The target is a GST N-terminal domain-containing protein from Marasmius oreades.

Target sequence: MITVYDLGPSKLPEHLGGSPYTRKVIFSLNYKKLPFKVSFLTFSEIERTAKSIGAPPTTTHPDGSPKYTVPFIQDSSTGKSISDSLLIAEYLDKAYPTTPKLVPEGTRVLQAVFADAVTAKVRYALTSAFIPKFLEWFSPEFLAEIEKRMGPPKLLSQEETKEVWAKGKKSFDELLSAYESAGVGKFVVGGDKPVFADLALAAMLSGVKIMFGDESEEWKDVSGWIGGRAGKVVEETLKYERV

Starting nanobody, with residues numbered sequentially along the chain: QVQLQESGGGLVQPGGSLRLSCAASGFTDDNYDDYWVRQAPEKGLEWVSTIPGKTGRTYYKDSVKGRFTVSRDNAKNTLYLQMNSLKPEDAAQYYCAKNEGWLISVATGSGGFWYRGQGTQVTVSS

Modelled complex:
């Protein structure tokens, strides 16, 4: 049994948590058709839970101290605990070799760079898009813990929000030329099946659809990004987003 | 190595004023928000004030609004907290802190005040 650890709980449908990074792991598990469950953690539980199950830190802070983040998993069938969505994907390919590969031979560096670029682009859209929804979808107790630690959320004006969405669109549309010049139809490494990098892109973008809804102005806008590819990749990966 | 060093604390009478300083060194980027937090004896850390790295807009805990002013001198890499009309309930160890911002911390689950100094004591007594 694989357990995925995420921030939560939330009022989001389908037992989704608060972290778009964890959706990369959920998409990966569903793509490989591996059964799993989600365990929700508060901020104060992340480091101690990761340590207690042997999930490693994902990186270091600038002072050299270890940094623990979600997602991490525990696989009770192997006794392994793994952190970081790409490392989890590689673990799954090795532990379950009869399942479709997420990180084919020779593609790791390219996929890592692509997924990191997507993460960097999402940062500003998450700031403007999700703060009001986080306030709506998370419990008062969870929000109080965040506020006590980091102060109140920094809400943007309507004008500032429009600017952040426009900046997000411009940033994601930079990917369009890479797709066009490659001459490849649907997927990052040119095959007819997605790889980790495609699922990473879909996981980040699907958050807008999940939180705002299929018919929202926000999702209609985002779905047109990258010349319509944003909507298409989410549509083509829809079957992998549910817990 | 990153360092944050607070100074300017001391003993003051109720109604008095203090100015705290926080010198930062070793930070190589501006993606952090700056915070003042405080801790009274046998209590947890309490958020006091924030100045985000990119906007410069200031935020305050309700109980200090109008009395405290946060500011930042980017040329000196120094954060300030001007505290006026001090009350006995303001007595605490004061820390400056940095983090990756509200939403990034939520998205990664890495929230908290990881980069804080040793603090400076503010005592308010008659």
């Amino acid at each position: 049994m694989i357990t995925v650890y995420d921030l939560g709980p939330s009022k989001l449908p389908e037992h989704l948590g608060g972290s778009p990074y964890t959706r990369k792991v959920i998409f990966s598990l569903n793509y490989k058709k591996l059964p799993f469950k989600v365990s929700f953690l508060t901020f104060s539980e992340i480091e101690r839970t990761a340590k207690s199950i042997g999930a490693p830190p994902t990186t270091t802070h600038p002072d050299g101290s270890p940094k623990y983040t979600v997602p991490f998993i525990q696989d009770s069938s192997t006794g392994k605990s793994i952190s970081d969505s790409l490392l989890i994907a590689e673990y799954l390919d090795k532990a379950y070799p009869t399942t479709p590969k997420l990180v084919p031979e020779g593609t790791r560096v390219l996929q890592a760079v692509f997924a990191d670029a997507v993460t960097a682009k999402v940062r500003y859209a998450l700031t403007s898009a999700f703060i009001p929804k986080f306030l709506e979808w998370f419990s008062p107790e969870f929000l109080a813990e965040i506020e006590k630690r980091m102060g109140p959320p920094k809400l943007l004006s309507q004008e500032e929000t429009k600017e952040v969405w426009a900046k997000g669109k411009k940033s994601f549309d930079e990917l369009l030329s890479a797709y066009e010049s490659a001459g490849v139809g649907k997927f990052v490494v040119g095959g007819d099946k997605p790889v980790f990098a495609d699922l990473a892109l879909a996981a980040m973008l699907s958050g807008v659809k999940i939180m705002f809804g299929d018919e929202s102005e926000e999702w209609k806008d985002v779905s047109g990004w990258i010349g319509g590819r944003a909507g298409k990749v989410v549509e083509e990966t829809l079957k992998y987003e549910r817990v | 190595q990153v360092q944050l060093q607070e100074s300017g604390g001391g003993l003051v009478q109720p109604g008095g004023s203090l100015r705290l300083s926080c010198a930062a060194s070793g930070f190589t980027d501006d993606n952090y928000d700056d915070y003042w937090v405080r801790q009274a004896p046998e209590k947890g850390l309490e958020w006091v004030s924030t100045i985000p790295g990119k906007t410069g807009r200031t935020y305050y805990k309700d109980s200090v609004k109008g009395r405290f002013t946060v500011s930042r001198d980017n040329a000196k890499n120094t954060l300030y907290l001007q505290m006026n009309s001090l009350k006995p309930e303001d007595a605490a160890q004061y820390y400056c802190a940095k983090n990756e911002g509200w939403l990034i911390s939520v998205a990664t689950g890495s929230g908290g005040f990881w980069y804080r100094g040793q603090g400076t004591q503010v005592t308010v007594s008659s």

All structures and binding outcomes here are computed, not measured.

## Step 1: Position 52

Q: Assuming the proline 52 to aspartate variant were built, would it beat the starting nanobody at binding?

A: Most likely, the prediction says. In CDR2, Pro52 rests against the target's Lys154. Aspartate forms a salt bridge with that lysine, which plausibly explains the gain. This variant becomes the baseline, the best design so far.

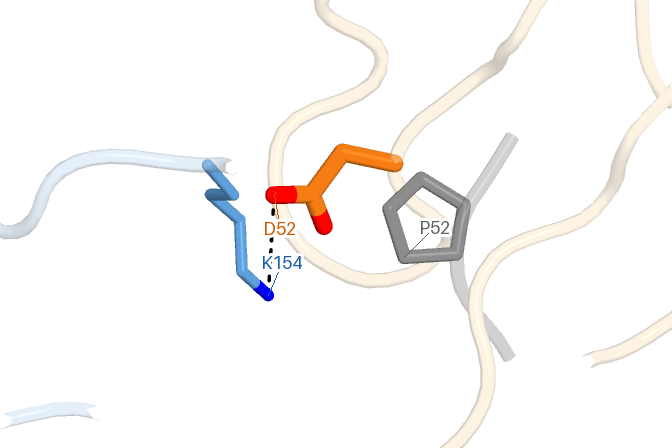
Proline 52 to aspartate beside Lys154, with the old side chain gray, the new one orange and the target blue. Each close-up shows one of several predicted models, with close polar atoms joined by dashes; the discussion ignores those that don't recur across predictions.

## Step 2: Position 114

Q: Does tryptophan 114 to aspartate weaken the interaction?

A: No, the modelled interaction tightens, and Asp114 stays. The CDR3 tryptophan has no steady target contact, and aspartate only grazes the target's Pro62 and Lys67. The benefit may be indirect: the binder's Glu100 now packs against and hydrogen-bonds to target Tyr124, while its Phe113 meets target Met150.

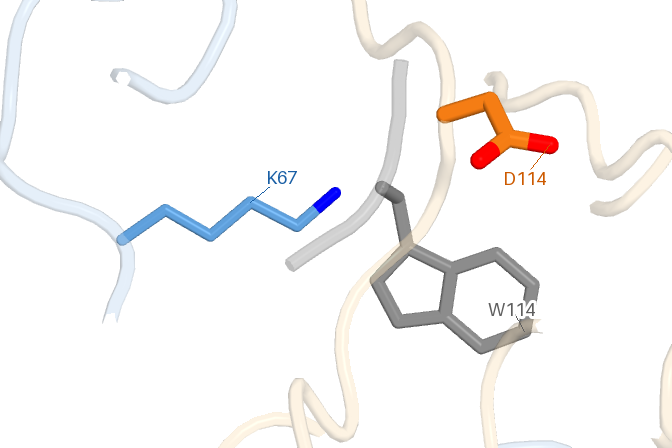
Tryptophan 114 to aspartate near target Lys67, with the old binder overlaid on the new pose.

## Step 3: Position 110

Q: What's the binding outcome of serine 110 to asparagine?

A: No meaningful shift is predicted. Either residue sits against the target's Lys67, suggesting that both small polar side chains suit this CDR3 position. The baseline keeps serine.

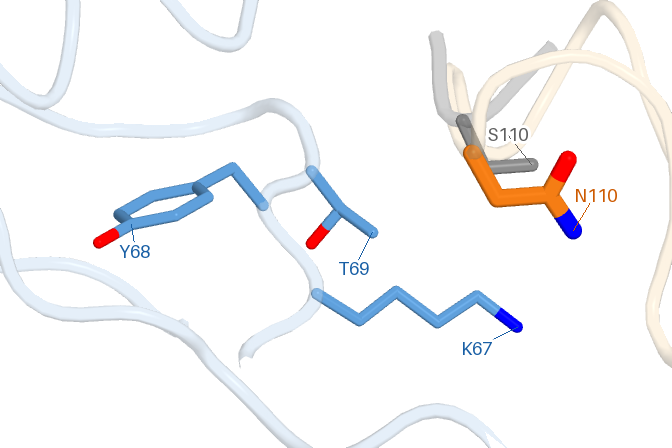
Serine 110 to asparagine, with target Lys67, Tyr68 and Thr69.

## Step 4: Position 113

Q: Will phenylalanine 113 to glutamine let the binder engage more strongly?

A: No, it is expected to bind about as strongly. This CDR3 residue trades packing against target Met150 for a hydrogen bond to the backbone of target Arg149, and the binder's Glu100 loses its hold on target Tyr124. Gains and losses may cancel. Phe113 stays.

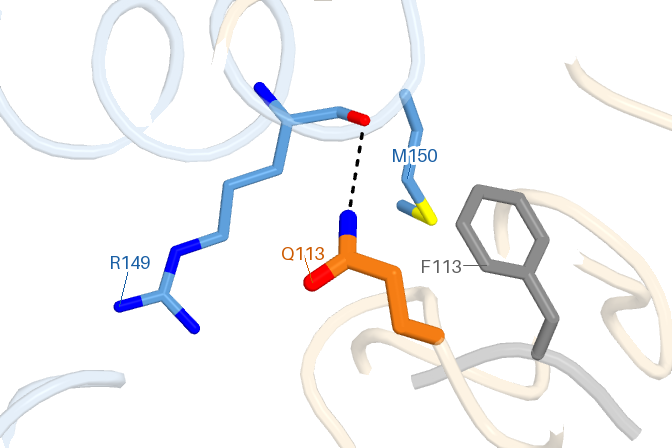
Phenylalanine 113 to glutamine, with target Arg149 and Met150.

## Step 5: Position 99

Q: If the asparagine 99 to leucine variant were made, would it outperform the baseline?

A: Most likely, yes: predicted binding improves, and Leu99 is carried forward. Both side chains at this CDR3 position only brush the target's Met150. The binder's Ile104 gains packing against target Tyr21, but its Glu100, Trp102 and Ser105 give up some interactions. The contacts don't clearly explain the result.

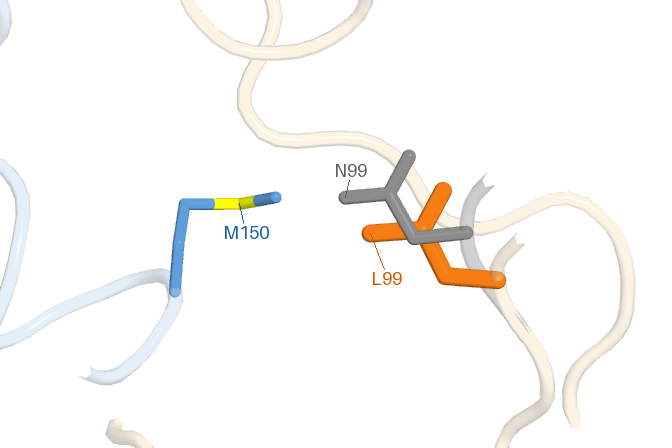
Asparagine 99 to leucine beside target Met150.

## Step 6: Position 109

Q: Does glycine 109 to tryptophan weaken the interaction?

A: Yes, the computed interaction weakens, so glycine stays. In CDR3, Gly109 lightly touches the target's Phe43, Ile46, Tyr68 and Val70. Tryptophan packs against target Leu7, Phe43 and Ile46, but the binder's Trp102, Ile104 and Thr108 lose packing with target Pro152, Tyr21 and Thr69, respectively. Fitting the large ring probably disturbs the rest of the loop.

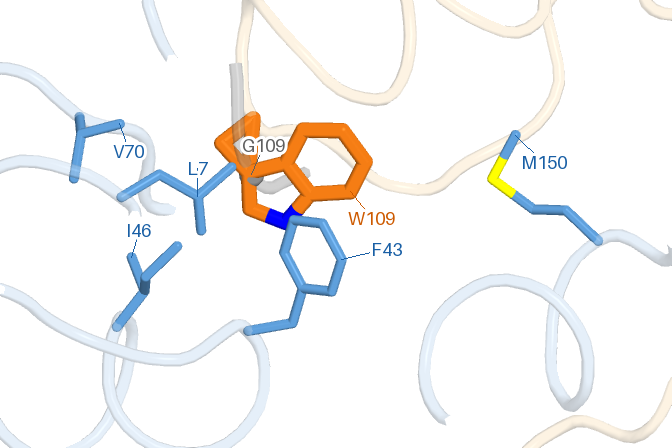
Glycine 109 to tryptophan among target Leu7, Phe43, Ile46, Val70 and Met150.

## Step 7: Position 52

Q: What does aspartate 52 to tryptophan do to binding?

A: Nothing meaningful, according to the prediction. Tryptophan gives up the salt bridge to target Lys154 but lies against both that lysine and neighboring Pro153. Broader packing may make up for the lost charge pair. Asp52 remains in the baseline.

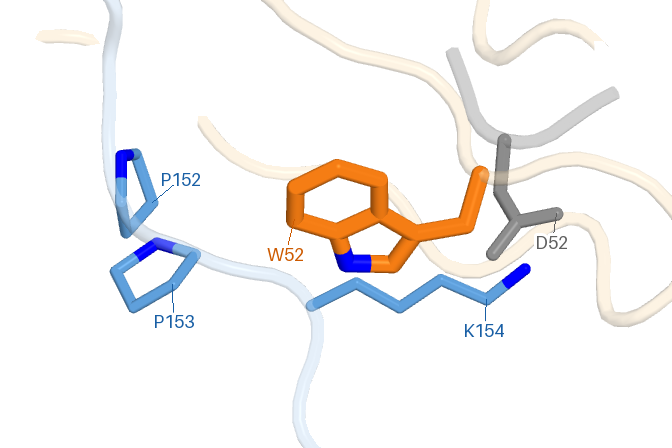
Aspartate 52 to tryptophan, with target Pro152, Pro153 and Lys154.

## Step 8: Position 102

Q: Will tryptophan 102 to proline let the binder engage more strongly?

A: No, far less strongly in the model. Trp102, in CDR3, packs against the target's Ile146, Pro152 and Pro153 and hydrogen-bonds to its backbone at Met150 and Gly151. Proline contacts only target Ser128. With neither a broad aromatic surface nor a hydrogen-bond donor, it seems unable to anchor the loop here. Trp102 is retained.

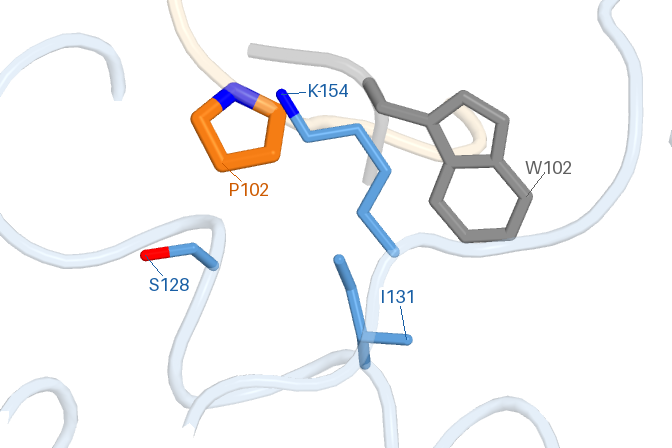
Tryptophan 102 to proline, with target Ser128, Ile131 and Lys154 and the old binder overlaid on the new pose.

## Step 9: Position 113

Q: Assuming the phenylalanine 113 to histidine variant were built, would it beat the baseline?

A: Probably not; it is predicted to fall short, and Phe113 stays. In the current baseline, phenylalanine only skims the target's Pro62, Lys67, Arg149 and Met150. Histidine hydrogen-bonds to the Arg149 backbone, as glutamine does, so that bond alone seems insufficient for a gain. The binder's Ile104 loses packing with target Tyr21, but other packing appears, leaving the cause uncertain.

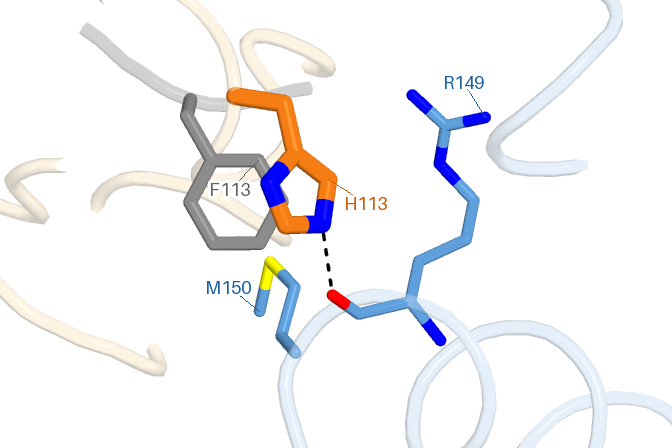
Phenylalanine 113 to histidine near target Arg149 and Met150, with the old binder overlaid on the new pose.

## Step 10: Positions 109 and 114

Q: Do glycine 109 to arginine and aspartate 114 to leucine together weaken the interaction?

A: Yes, predicted binding weakens greatly, and neither is kept. By now the baseline's Asp114 forms a salt bridge with target Arg123. Leucine removes it and merely grazes target Pro62, while Arg109 brings a positive charge close to that same Arg123. The binder's Thr108 also loses its backbone hydrogen bond with target Val70. Poor charge matching is a likely contributor, though the substitutions' effects can't be separated.

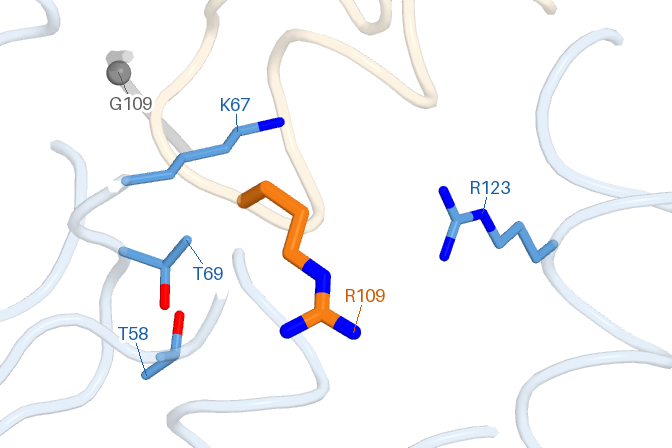
Glycine 109 to arginine, with target Thr58, Lys67, Thr69 and Arg123 and the old binder overlaid on the new pose.

## Step 11: Positions 107 and 113

Q: What's the binding outcome of alanine 107 to tryptophan with phenylalanine 113 to tyrosine?

A: A predicted improvement, and both join the baseline. In CDR3, Trp107 preserves alanine's backbone hydrogen bond to target Ser19 and adds packing against target Pro20, Thr127, Phe130 and Phe134, a largely nonpolar patch that should suit an aromatic ring. Tyr113 replaces glancing contacts with a hydrogen bond to the target's Arg149 backbone. Neither is tested alone, so the credit belongs to the pair.

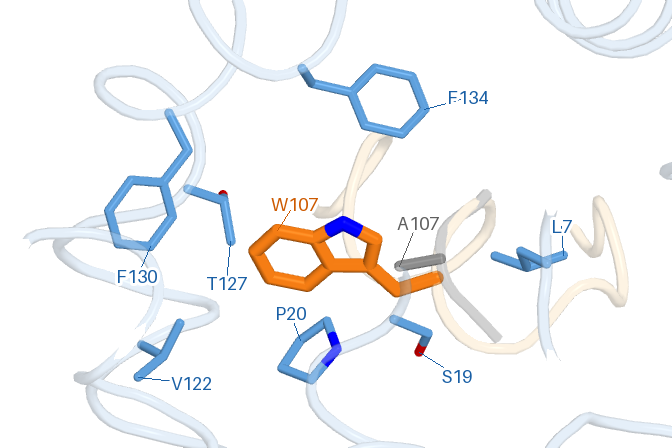
Alanine 107 to tryptophan among target residues including Ser19, Pro20, Thr127, Phe130 and Phe134.

## Step 12: Positions 100 and 109

Q: Will glutamate 100 to leucine plus glycine 109 to phenylalanine let the binder engage more strongly?

A: No, it is expected to engage far less strongly, so the baseline stands. Leu100, in CDR3, rests against target Tyr124 just as glutamate does. Phe109 exchanges glycine's light contacts for packing against target Lys67. Meanwhile, the binder's Trp102 loses its hydrogen bond to the target's Met150 backbone, and its Thr108 slips off target Thr69. Bulk at 109 may again unsettle the loop, but losing the glutamate could matter too.

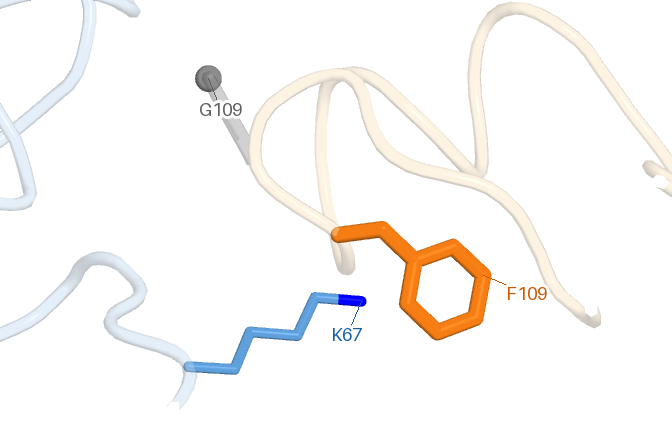
Glycine 109 to phenylalanine near target Lys67, with the old binder overlaid on the new pose.

## Step 13: Position 111

Q: If the glycine 111 to phenylalanine variant were made, would it bind better than the baseline?

A: Probably not; its computed binding is weaker. Gly111, in CDR3, makes a backbone hydrogen bond to target Arg149. Phenylalanine instead packs against target Phe43, Arg149 and Met150. The binder also loses Trp102's hydrogen bond to target Met150 and Asp114's salt bridge to target Arg123. The added packing apparently can't repay these polar losses, and glycine stays.

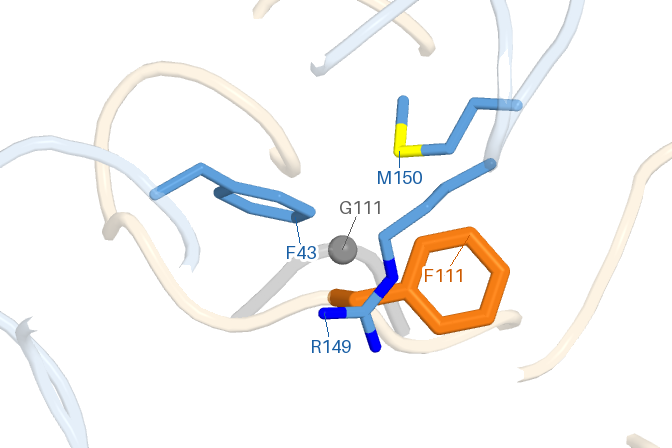
Glycine 111 to phenylalanine, with target Phe43, Arg149 and Met150.

## Step 14: Positions 104 and 114

Q: Do isoleucine 104 to aspartate and aspartate 114 to tyrosine together weaken the interaction?

A: Yes, the modelled interaction is much weaker, and both are dropped. Ile104, in CDR3, lies against the target's Tyr21, Arg123 and Thr127. Aspartate gains a salt bridge to Arg123 and a hydrogen bond to Thr127 but leaves Tyr21. Tyr114 forfeits that position's bridge to Arg123 and only brushes target Pro62. Burying a charge at 104 may be costly, although either substitution could drive the decline.

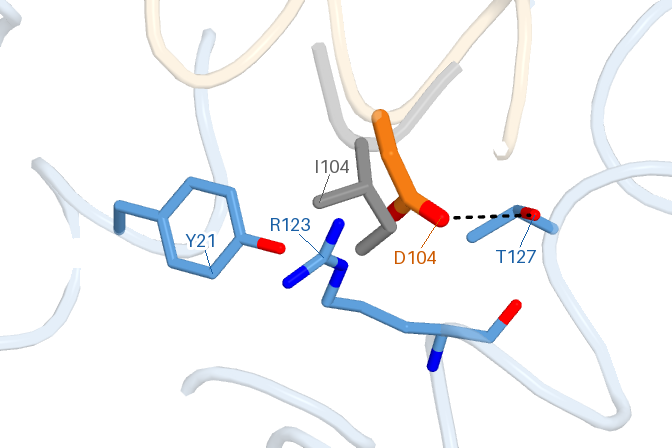
Isoleucine 104 to aspartate, with target Tyr21, Arg123 and Thr127.

## The best design

The step 11 variant is the best overall, predicted to bind far better than the start, with a confidently modelled interface. It carries Asp52, Leu99, Trp107, Tyr113 and Asp114.

Final sequence: QVQLQESGGGLVQPGGSLRLSCAASGFTDDNYDDYWVRQAPEKGLEWVSTIDGKTGRTYYKDSVKGRFTVSRDNAKNTLYLQMNSLKPEDAAQYYCAKLEGWLISVWTGSGGYDYRGQGTQVTVSS

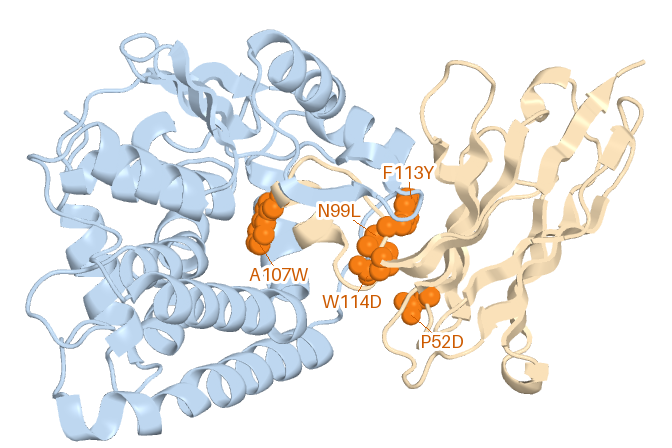
The final complex, with the target pale blue, the binder pale orange and side chains that differ from the start as orange spheres.

## What this target wants

The predictions favor a hydrophobic core in CDR3. The binder's Trp102 grips the target's Met150 to Pro153 stretch, while its Leu103, Val106 and Trp107 gather around target Phe134, and its Ile104 meets target Tyr21. Trp107 is favored together with Tyr113, and leucine is preferred to asparagine at 99 for unclear reasons.

Around that core, the predictions favor acidic side chains facing the target's positive charges: Asp114 opposite Arg123, and Asp52 opposite Lys154, where tryptophan does about as well.

They also favor keeping glycine at binder positions 109 and 111, and avoiding proline at 102 or combinations that remove Asp114. Extra contact seems to offer little when it costs the loop its existing hold on the target.